Scientist: What surface does this nanobody cover on the YXWGXW repeat-containing protein from Acidipila sp. EB88?

The target is: MRRATLLLLLGSMMPVLSAGAQYVHVQPPPPVVERPRPAPGRGYVWIPGYQRWDGNRFIWAPGKWAIAPRPRAVWMPGHWDRSPNGWRWVAGGWRG

The starting nanobody is: QVQLVESGGGLVQAGDSLRVSCAGSGFSSTIALMGWFRQAPGKEREFVASIFWDGSTNYADSVRGRFTISRDNAESMMYLQMNSLKPEDTAVYYCAAAGYGIEAPSIEDLYQYWGQGTQVTVSS

Computed backbone of the complex, before any changes:
Amino acid sequence: MRRATLLLLLGSMMPVLSAGAQYVHVQPPPPVVERPRPAPGRGYVWIPGYQRWDGNRFIWAPGKWAIAPRPRAVWMPGHWDRSPNGWRWVAGGWRG
Amino acid sequence: QVQLVESGGGLVQAGDSLRVSCAGSGFSSTIALMGWFRQAPGKEREFVASIFWDGSTNYADSVRGRFTISRDNAESMMYLQMNSLKPEDTAVYYCAAAGYGIEAPSIEDLYQYWGQGTQVTVSS
């Protein structure tokens, strides 16, 4: 039996944030268009993928299926935020 | 340790009904979703039905209206009532369980715990 999910909850252990390098000075590419199959029904949430900065370049982090952590939680997608200091990833999260 | 055991499979004729059962043990309060999957020879395992913590149910289009998922909280049992069976329903049926807050690349991978399967054969 595979244990599919605990590794995904840890996320990247390497923060993209470092001293003096909070912002990325390269514009993120557009998101890859993903075509997940339709959800089987309630309780299944598609979390879209995003362009992740690995310290040197953008790599596509693919989307994932999820079961909400609480009964009424909804997923709010992350986005790259533009500012005078460059681009910063604003992580998604569960609301509710 | 969560364990799931299916029973009730067998050989039936097209048009018959059959109920398969899933006995659970070692469940914790973190199980959010239980379901049935099936795998026919030479095919990928596919979703059949699920029941969420709030009692809501989901069905694959191929079984909607013919199959009913249910559970018995007092007995730690989940059932799949299969009516109007067709030869295309022939498969090994697996019960499975998933916890809250699980993320995975695919629907199947959301389910952390799996039974060994029970064979359902529908002859014409």

Colleague: It covers a patch of aromatic and aliphatic strand residues, flanked by loops rich in proline and arginine. All structures and binding effects here come from a model, and none is an experimental measurement. Numbering runs sequentially along each chain, without an antibody scheme.

The target's strands present Tyr44, Trp65 and Ile67, with Pro40, Pro69 and Pro71 in the loops. The binder's CDR3 forms backbone hydrogen bonds with Trp65 and Ile67, while side chains from all three CDRs rest on the patch. This design is the current lead, against which the first round is judged.

Scientist: What does A32D/Y59K/L110R do?

Colleague: It is predicted to be strongly deleterious. The binder's Leu110 in CDR3 lies against the target's Tyr44, Trp65, Ala66 and Ile67, while Ala32 and Tyr59 only graze the surface. The variant has no reliable placement. Putting charged arginine on that nonpolar patch is a plausible cause, though the replacements cannot be separated.

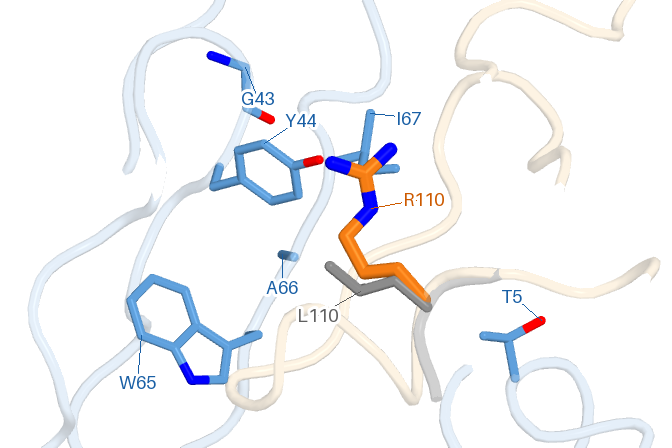
L110R overlaid on the earlier pose near Tyr44, Trp65 and Ile67, with the old side chain gray, the new one orange and target residues blue. Each close-up shows one of several predicted models, with close polar atoms joined by dashes; a bond that most other predictions lack is treated as absent in the text.

Scientist: And L33R/S50H/D109G?

Colleague: That is far less likely to bind, by the model. The binder's Leu33 in CDR1 contacts the target's Tyr44 and Ile67, and Ser50 in CDR2 hydrogen-bonds to Tyr44; Asp109 has no steady partner. No dependable pose remains, perhaps because arginine and histidine disturb the fit around Tyr44.

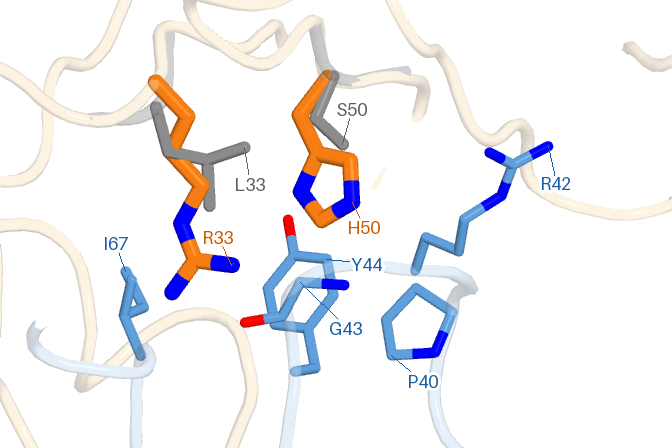
L33R/S50H on the earlier pose, near target Tyr44 and Ile67.

Scientist: How about S56Q/A104L/I107V?

Colleague: The predicted effect is heavily deleterious. In the binder, Ala104 makes a backbone hydrogen bond with the target's Trp65, Ile107 sits against Pro40, Tyr44 and Trp65, and Ser56 skims Arg42. The variant's position is uncertain. Leucine may hinder the backbone pairing, and valine may cover less surface.

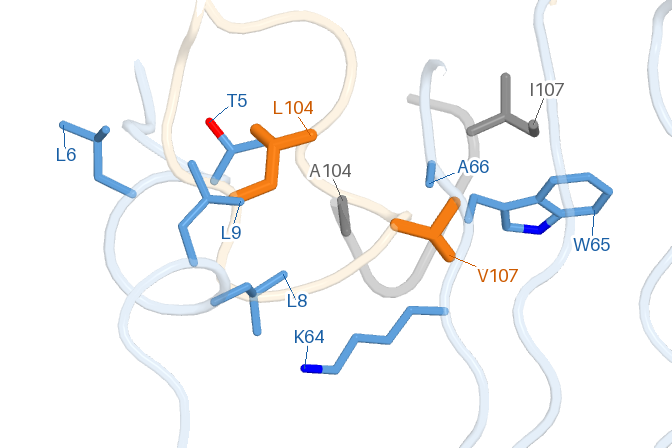
A104L/I107V on the earlier pose, near target Lys64, Trp65 and Ala66.

Scientist: What happens with S106F/I107F?

Colleague: By the model, it is much less likely to bind. The binder's Ser106 only brushes the target's Trp65, beside the well-seated Ile107. Adjacent phenylalanines could be too bulky there, but no trustworthy pose emerges to confirm it.

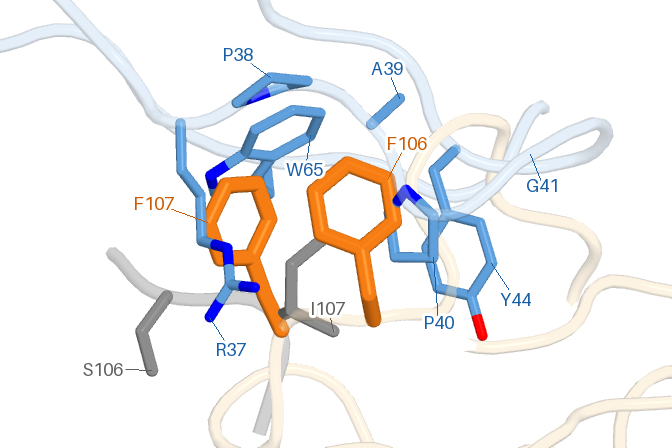
S106F/I107F on the earlier pose, near target Pro40, Tyr44 and Trp65.

Scientist: What about W53Y/E108P?

Colleague: This pair is predicted to be severely deleterious, and the binding mode becomes unclear. The binder's Trp53 in CDR2 rests on the target's Pro71, and tyrosine offers a smaller ring. Glu108 has no regular contact, though proline there could bend CDR3 differently.

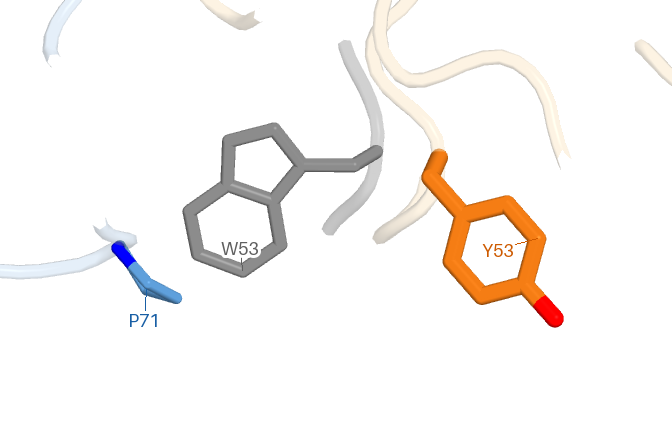
W53Y on the earlier pose, beside target Pro71.

Scientist: How does D109S/Y111S fare?

Colleague: It is far less likely to bind, by the model. The binder's Asp109 makes no lasting contact, but Tyr111 hydrogen-bonds to the target's Tyr44. Serine keeps a hydroxyl on a much shorter side chain, so it probably cannot reach. The variant has no convincing pose.

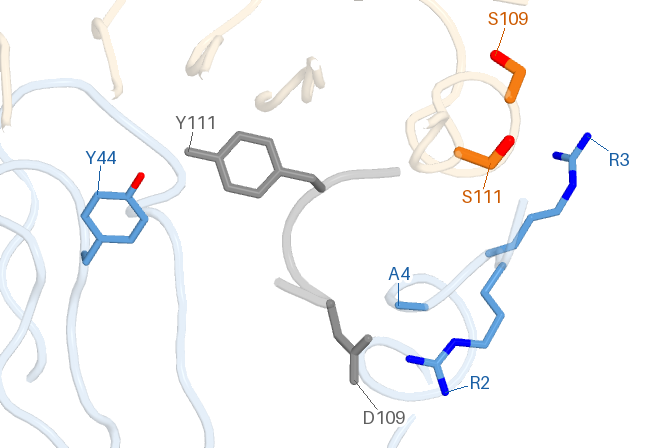
D109S/Y111S on the earlier pose, with target Arg2, Arg3 and Tyr44.

Scientist: And W53M/I107A?

Colleague: A large deleterious effect is predicted, with no settled arrangement. Methionine removes the binder's ring from the target's Pro71, and alanine removes most of the side chain covering Pro40, Tyr44 and Trp65. Either loss of nonpolar surface could matter.

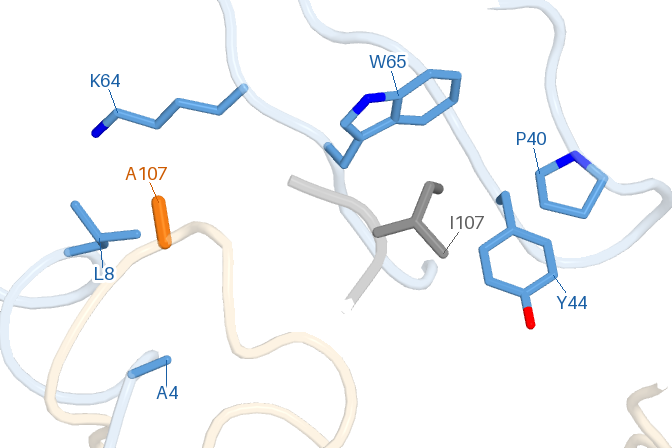
I107A on the earlier pose, near target Pro40, Tyr44 and Trp65.

Scientist: What comes of G101D/E103I?

Colleague: The model makes it much less likely to bind. The binder's Gly101 pairs its backbone with the target's Ile67, while Glu103 lightly touches Ile47 and Lys64 through Ala66. The new contacts are uncertain. Glycine permits backbone angles that other residues find costly, which may matter here.

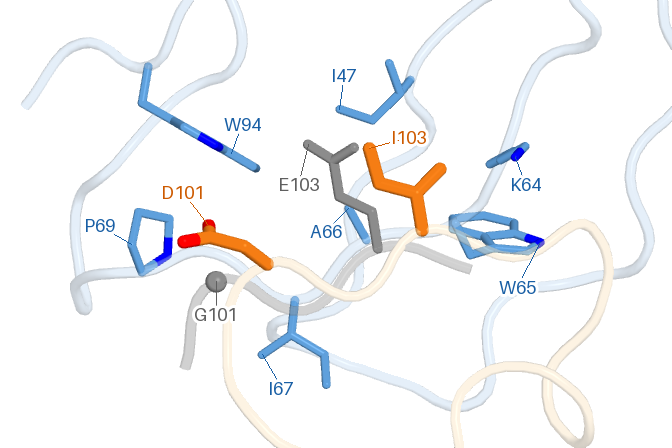
G101D/E103I near target Ile47, Lys64 and Ile67.

Scientist: And G101E/A104T?

Colleague: That is also predicted to be strongly deleterious. Both binder positions hydrogen-bond through their backbones, to the target's Ile67 and Trp65 respectively, and the variant cannot be placed reliably. Side chains do not form those bonds, but may alter the loop shape that allows them.

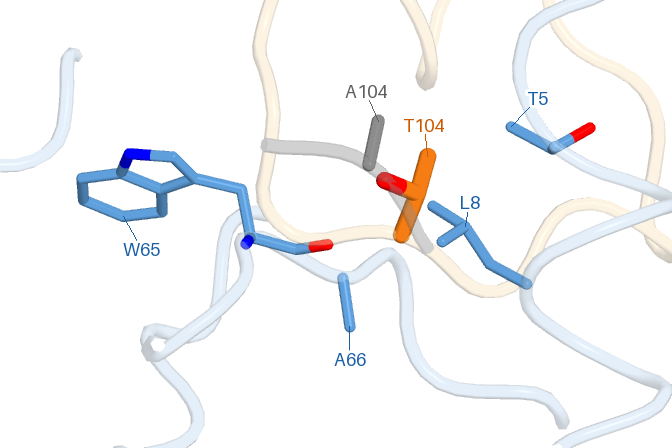
A104T on the earlier pose, near target Trp65 and Ala66.

Scientist: What does A98V/A104G/L110F give?

Colleague: A design far less likely to bind, by the model, and without a firm pose. The binder's Ala98 just reaches the target's Ile67. Glycine at 104 might loosen the backbone pairing with Trp65, and phenylalanine might not fit where Leu110 nestles against the strands.

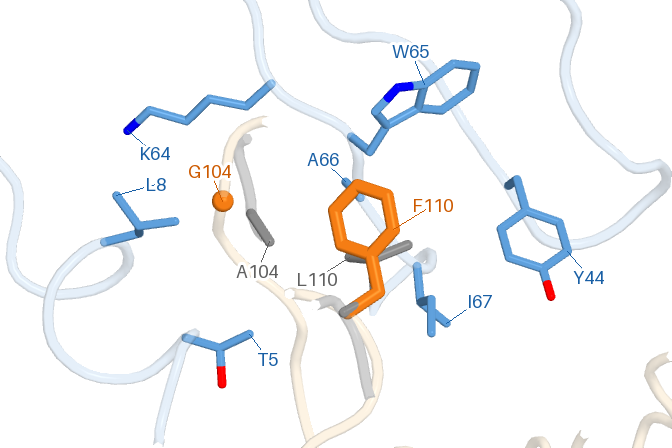
A104G/L110F on the earlier pose, near target Tyr44, Trp65 and Ile67.

Scientist: How about L33Y/L110F?

Colleague: The prediction is markedly deleterious. Both binder leucines contact the target's Tyr44 and Ile67, and with rings in their place no credible complex appears. Shape seems to matter as well as hydrophobicity, although L110F is not isolated in either round.

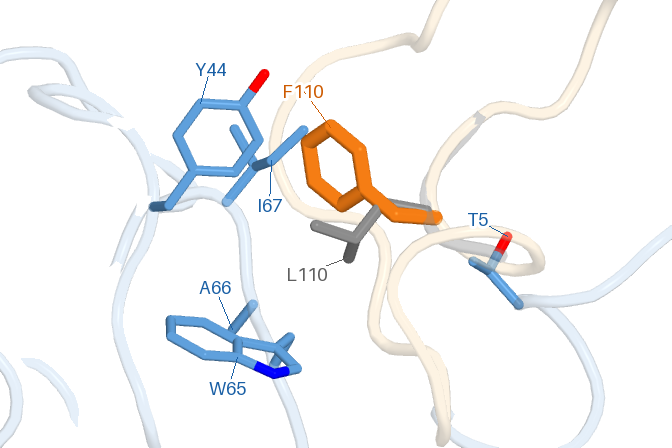
L110F on the earlier pose, near target Tyr44, Trp65 and Ile67.

Scientist: And A98L/E103Y/S106F?

Colleague: By the model, it is much less likely to bind. The binder's Ala98, Glu103 and Ser106 touch the target's strands only lightly, and the variant has no clear placement. Crowding is possible, but the contacts do not explain so large a loss.

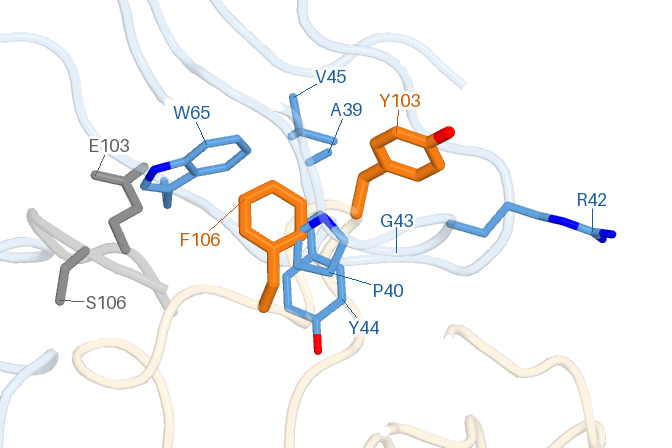
E103Y/S106F on the earlier pose, with target Pro40, Tyr44 and Trp65.

Scientist: What about Y100H/G101A/E103G?

Colleague: It is predicted to be highly deleterious. The binder's Tyr100 leans on the target's Pro69, next to Gly101's backbone bond to Ile67, and the variant's pose is unresolved. Removing one glycine and adding another could reshape CDR3, while histidine offers a more polar partner for proline.

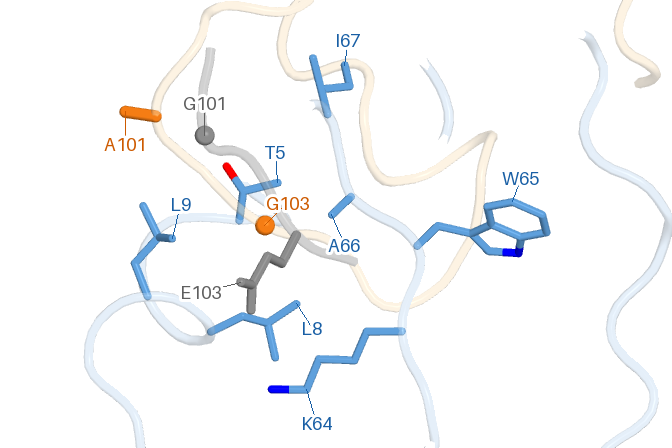
G101A/E103G on the earlier pose, near target Lys64, Trp65 and Ile67.

Scientist: How does I102F/S106G turn out?

Colleague: It is plainly less likely to bind, by the model. The binder's Ile102 has a backbone hydrogen bond with the target's Ile67, whereas Phe102 merely grazes Trp65, Ala66 and Ile67. Gly106 brushes Trp65 as serine does. The lost bond is a likely contributor.

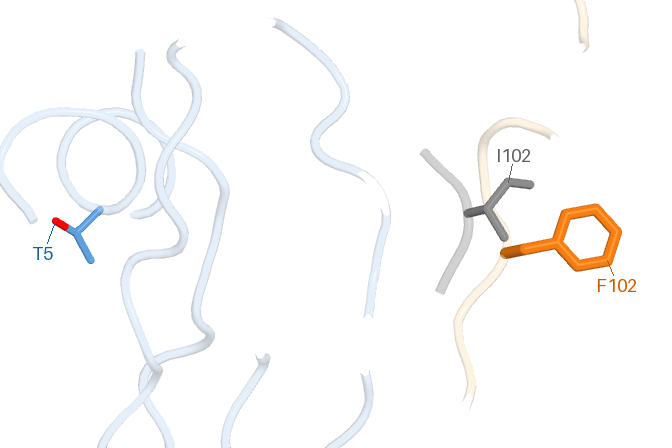
I102F, drawn with target Thr5.

Scientist: And F52L/Y100L/I107P?

Colleague: This is predicted to be clearly beneficial, and it becomes the current lead. The binder's Leu52 keeps phenylalanine's contact with the target's Gly43 but not with Ile67. Leu100 still rests on Pro69, and Pro107 still covers Pro40, Tyr44 and Trp65.

Elsewhere, the binder's Trp53 gains contact with the target's Pro69 and a hydrogen bond to the Ala68 backbone. The binder's framework Phe47 leaves Pro40, and Ser50 loses its bond to Tyr44. Proline may steady CDR3 while preserving nonpolar contact, but no single replacement can take the credit.

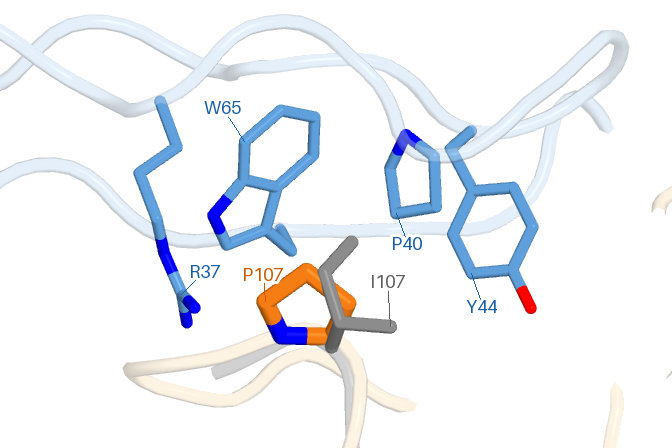
I107P near target Arg37, Pro40, Tyr44 and Trp65.

Scientist: On that design, what does A32Y/L33N do?

Colleague: It is far less likely to bind than the current lead, by the model. The binder's Ala32 now sits against the target's Ile67, a contact tyrosine fails to hold. Asn33 keeps leucine's contact with Ile67 but loses Tyr44. The binder's Phe47 returns to Pro40, apparently too little to offset CDR1's poorer coverage.

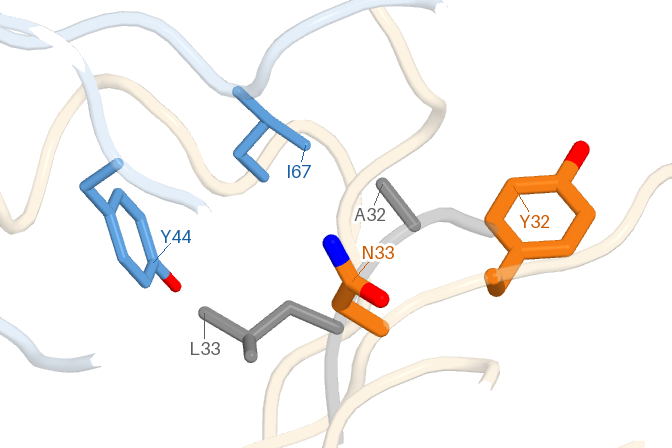
A32Y/L33N near target Tyr44 and Ile67.

Scientist: What about S50Y/E103L?

Colleague: The pair is predicted to be plainly beneficial and joins the current lead. The binder's Ser50 hardly reaches the target's Tyr44, whereas Tyr50 lies against Gly41 and Tyr44 and hydrogen-bonds to the Arg42 backbone. Glu103 contacts Ile47 and Lys64; Leu103 contacts Lys64 and Ala66, presumably suiting lysine's hydrocarbon stem.

The binder's Leu52 also gains the target's Arg42, while Asn58 trades its Gly41 contact and Arg42 backbone bond for a bond to the Pro40 backbone. Tyrosine may fill a gap, though either replacement could drive the gain.

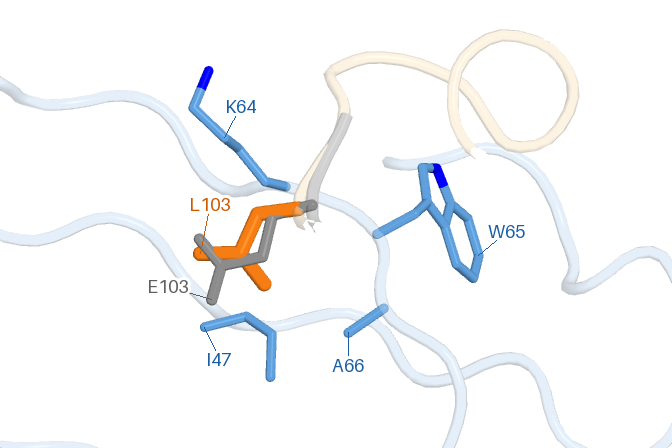
E103L near target Ile47, Lys64 and Ala66.

Scientist: And L103M/A104E?

Colleague: Against the current lead, it is predicted to be sharply deleterious. The binder's Leu103 rests on the target's Lys64 and Ala66, and Ala104 pairs with the Trp65 backbone; the variant has no dependable pose. Methionine is a mild change, so I suspect glutamate, especially as every variant replacing Ala104 fares badly.

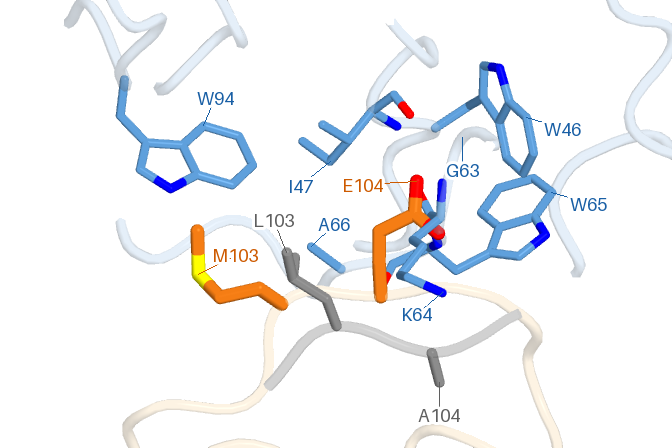
L103M/A104E on the earlier pose, near target Lys64, Trp65 and Ala66.

Scientist: What does Y50K/S56P do?

Colleague: It is much less likely to bind, by the model, with no secure placement. Lysine removes the binder's ring from the target's Gly41 and Tyr44 and brings positive charge near Arg42. Ser56 only skims Arg42, but proline could distort CDR2.

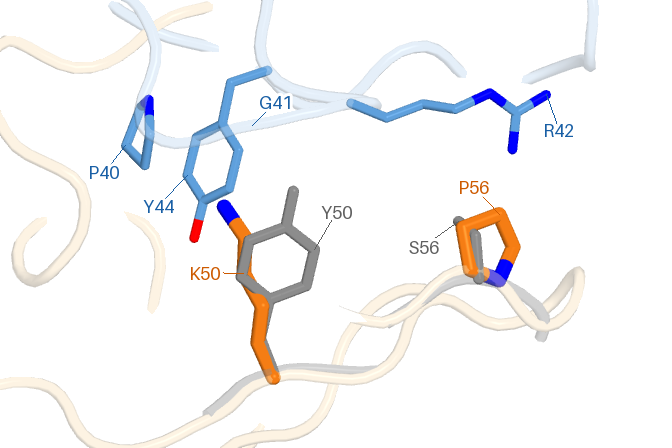
Y50K/S56P on the earlier pose, near target Gly41, Arg42 and Tyr44.

Scientist: Which design is best overall?

Colleague: The one carrying S50Y/F52L/Y100L/E103L/I107P. By the model, it is far more likely to bind than the start, and its interface is confidently predicted.

Its sequence is: QVQLVESGGGLVQAGDSLRVSCAGSGFSSTIALMGWFRQAPGKEREFVAYILWDGSTNYADSVRGRFTISRDNAESMMYLQMNSLKPEDTAVYYCAAAGLGILAPSPEDLYQYWGQGTQVTVSS

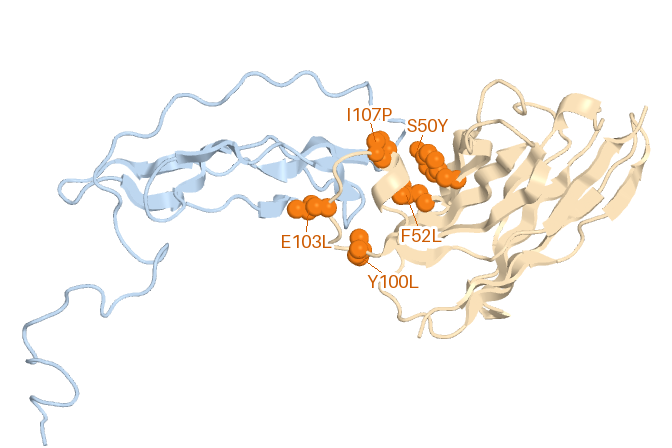
The whole final complex, target pale blue and binder pale orange, with side chains that differ from the start as orange spheres.

Scientist: So what does this target want from a binder?

Colleague: The predictions favor compact nonpolar side chains over the target's Tyr44, Trp65 and Ile67, supplied by the binder's Ala32, Leu33, Pro107 and Leu110. Binder Ala104 pairs with the Trp65 backbone, and leucines at 100 and 103 cover Pro69 and Lys64 respectively.

Aromatics suit places where they can also hydrogen-bond: binder Tyr50 to the target's Arg42 backbone, Trp53 to the Ala68 backbone beside the prolines, and Tyr111 to Tyr44. At the rim, binder Asp54 and Glu108 form salt bridges with the target's Arg42 and Arg37 respectively.

The predictions disfavor charge or rings at binder positions 33 and 110, and replacing Gly101, Ile102 or Ala104 along the target's strand. Since every round combines replacements, these preferences for individual positions remain inferences.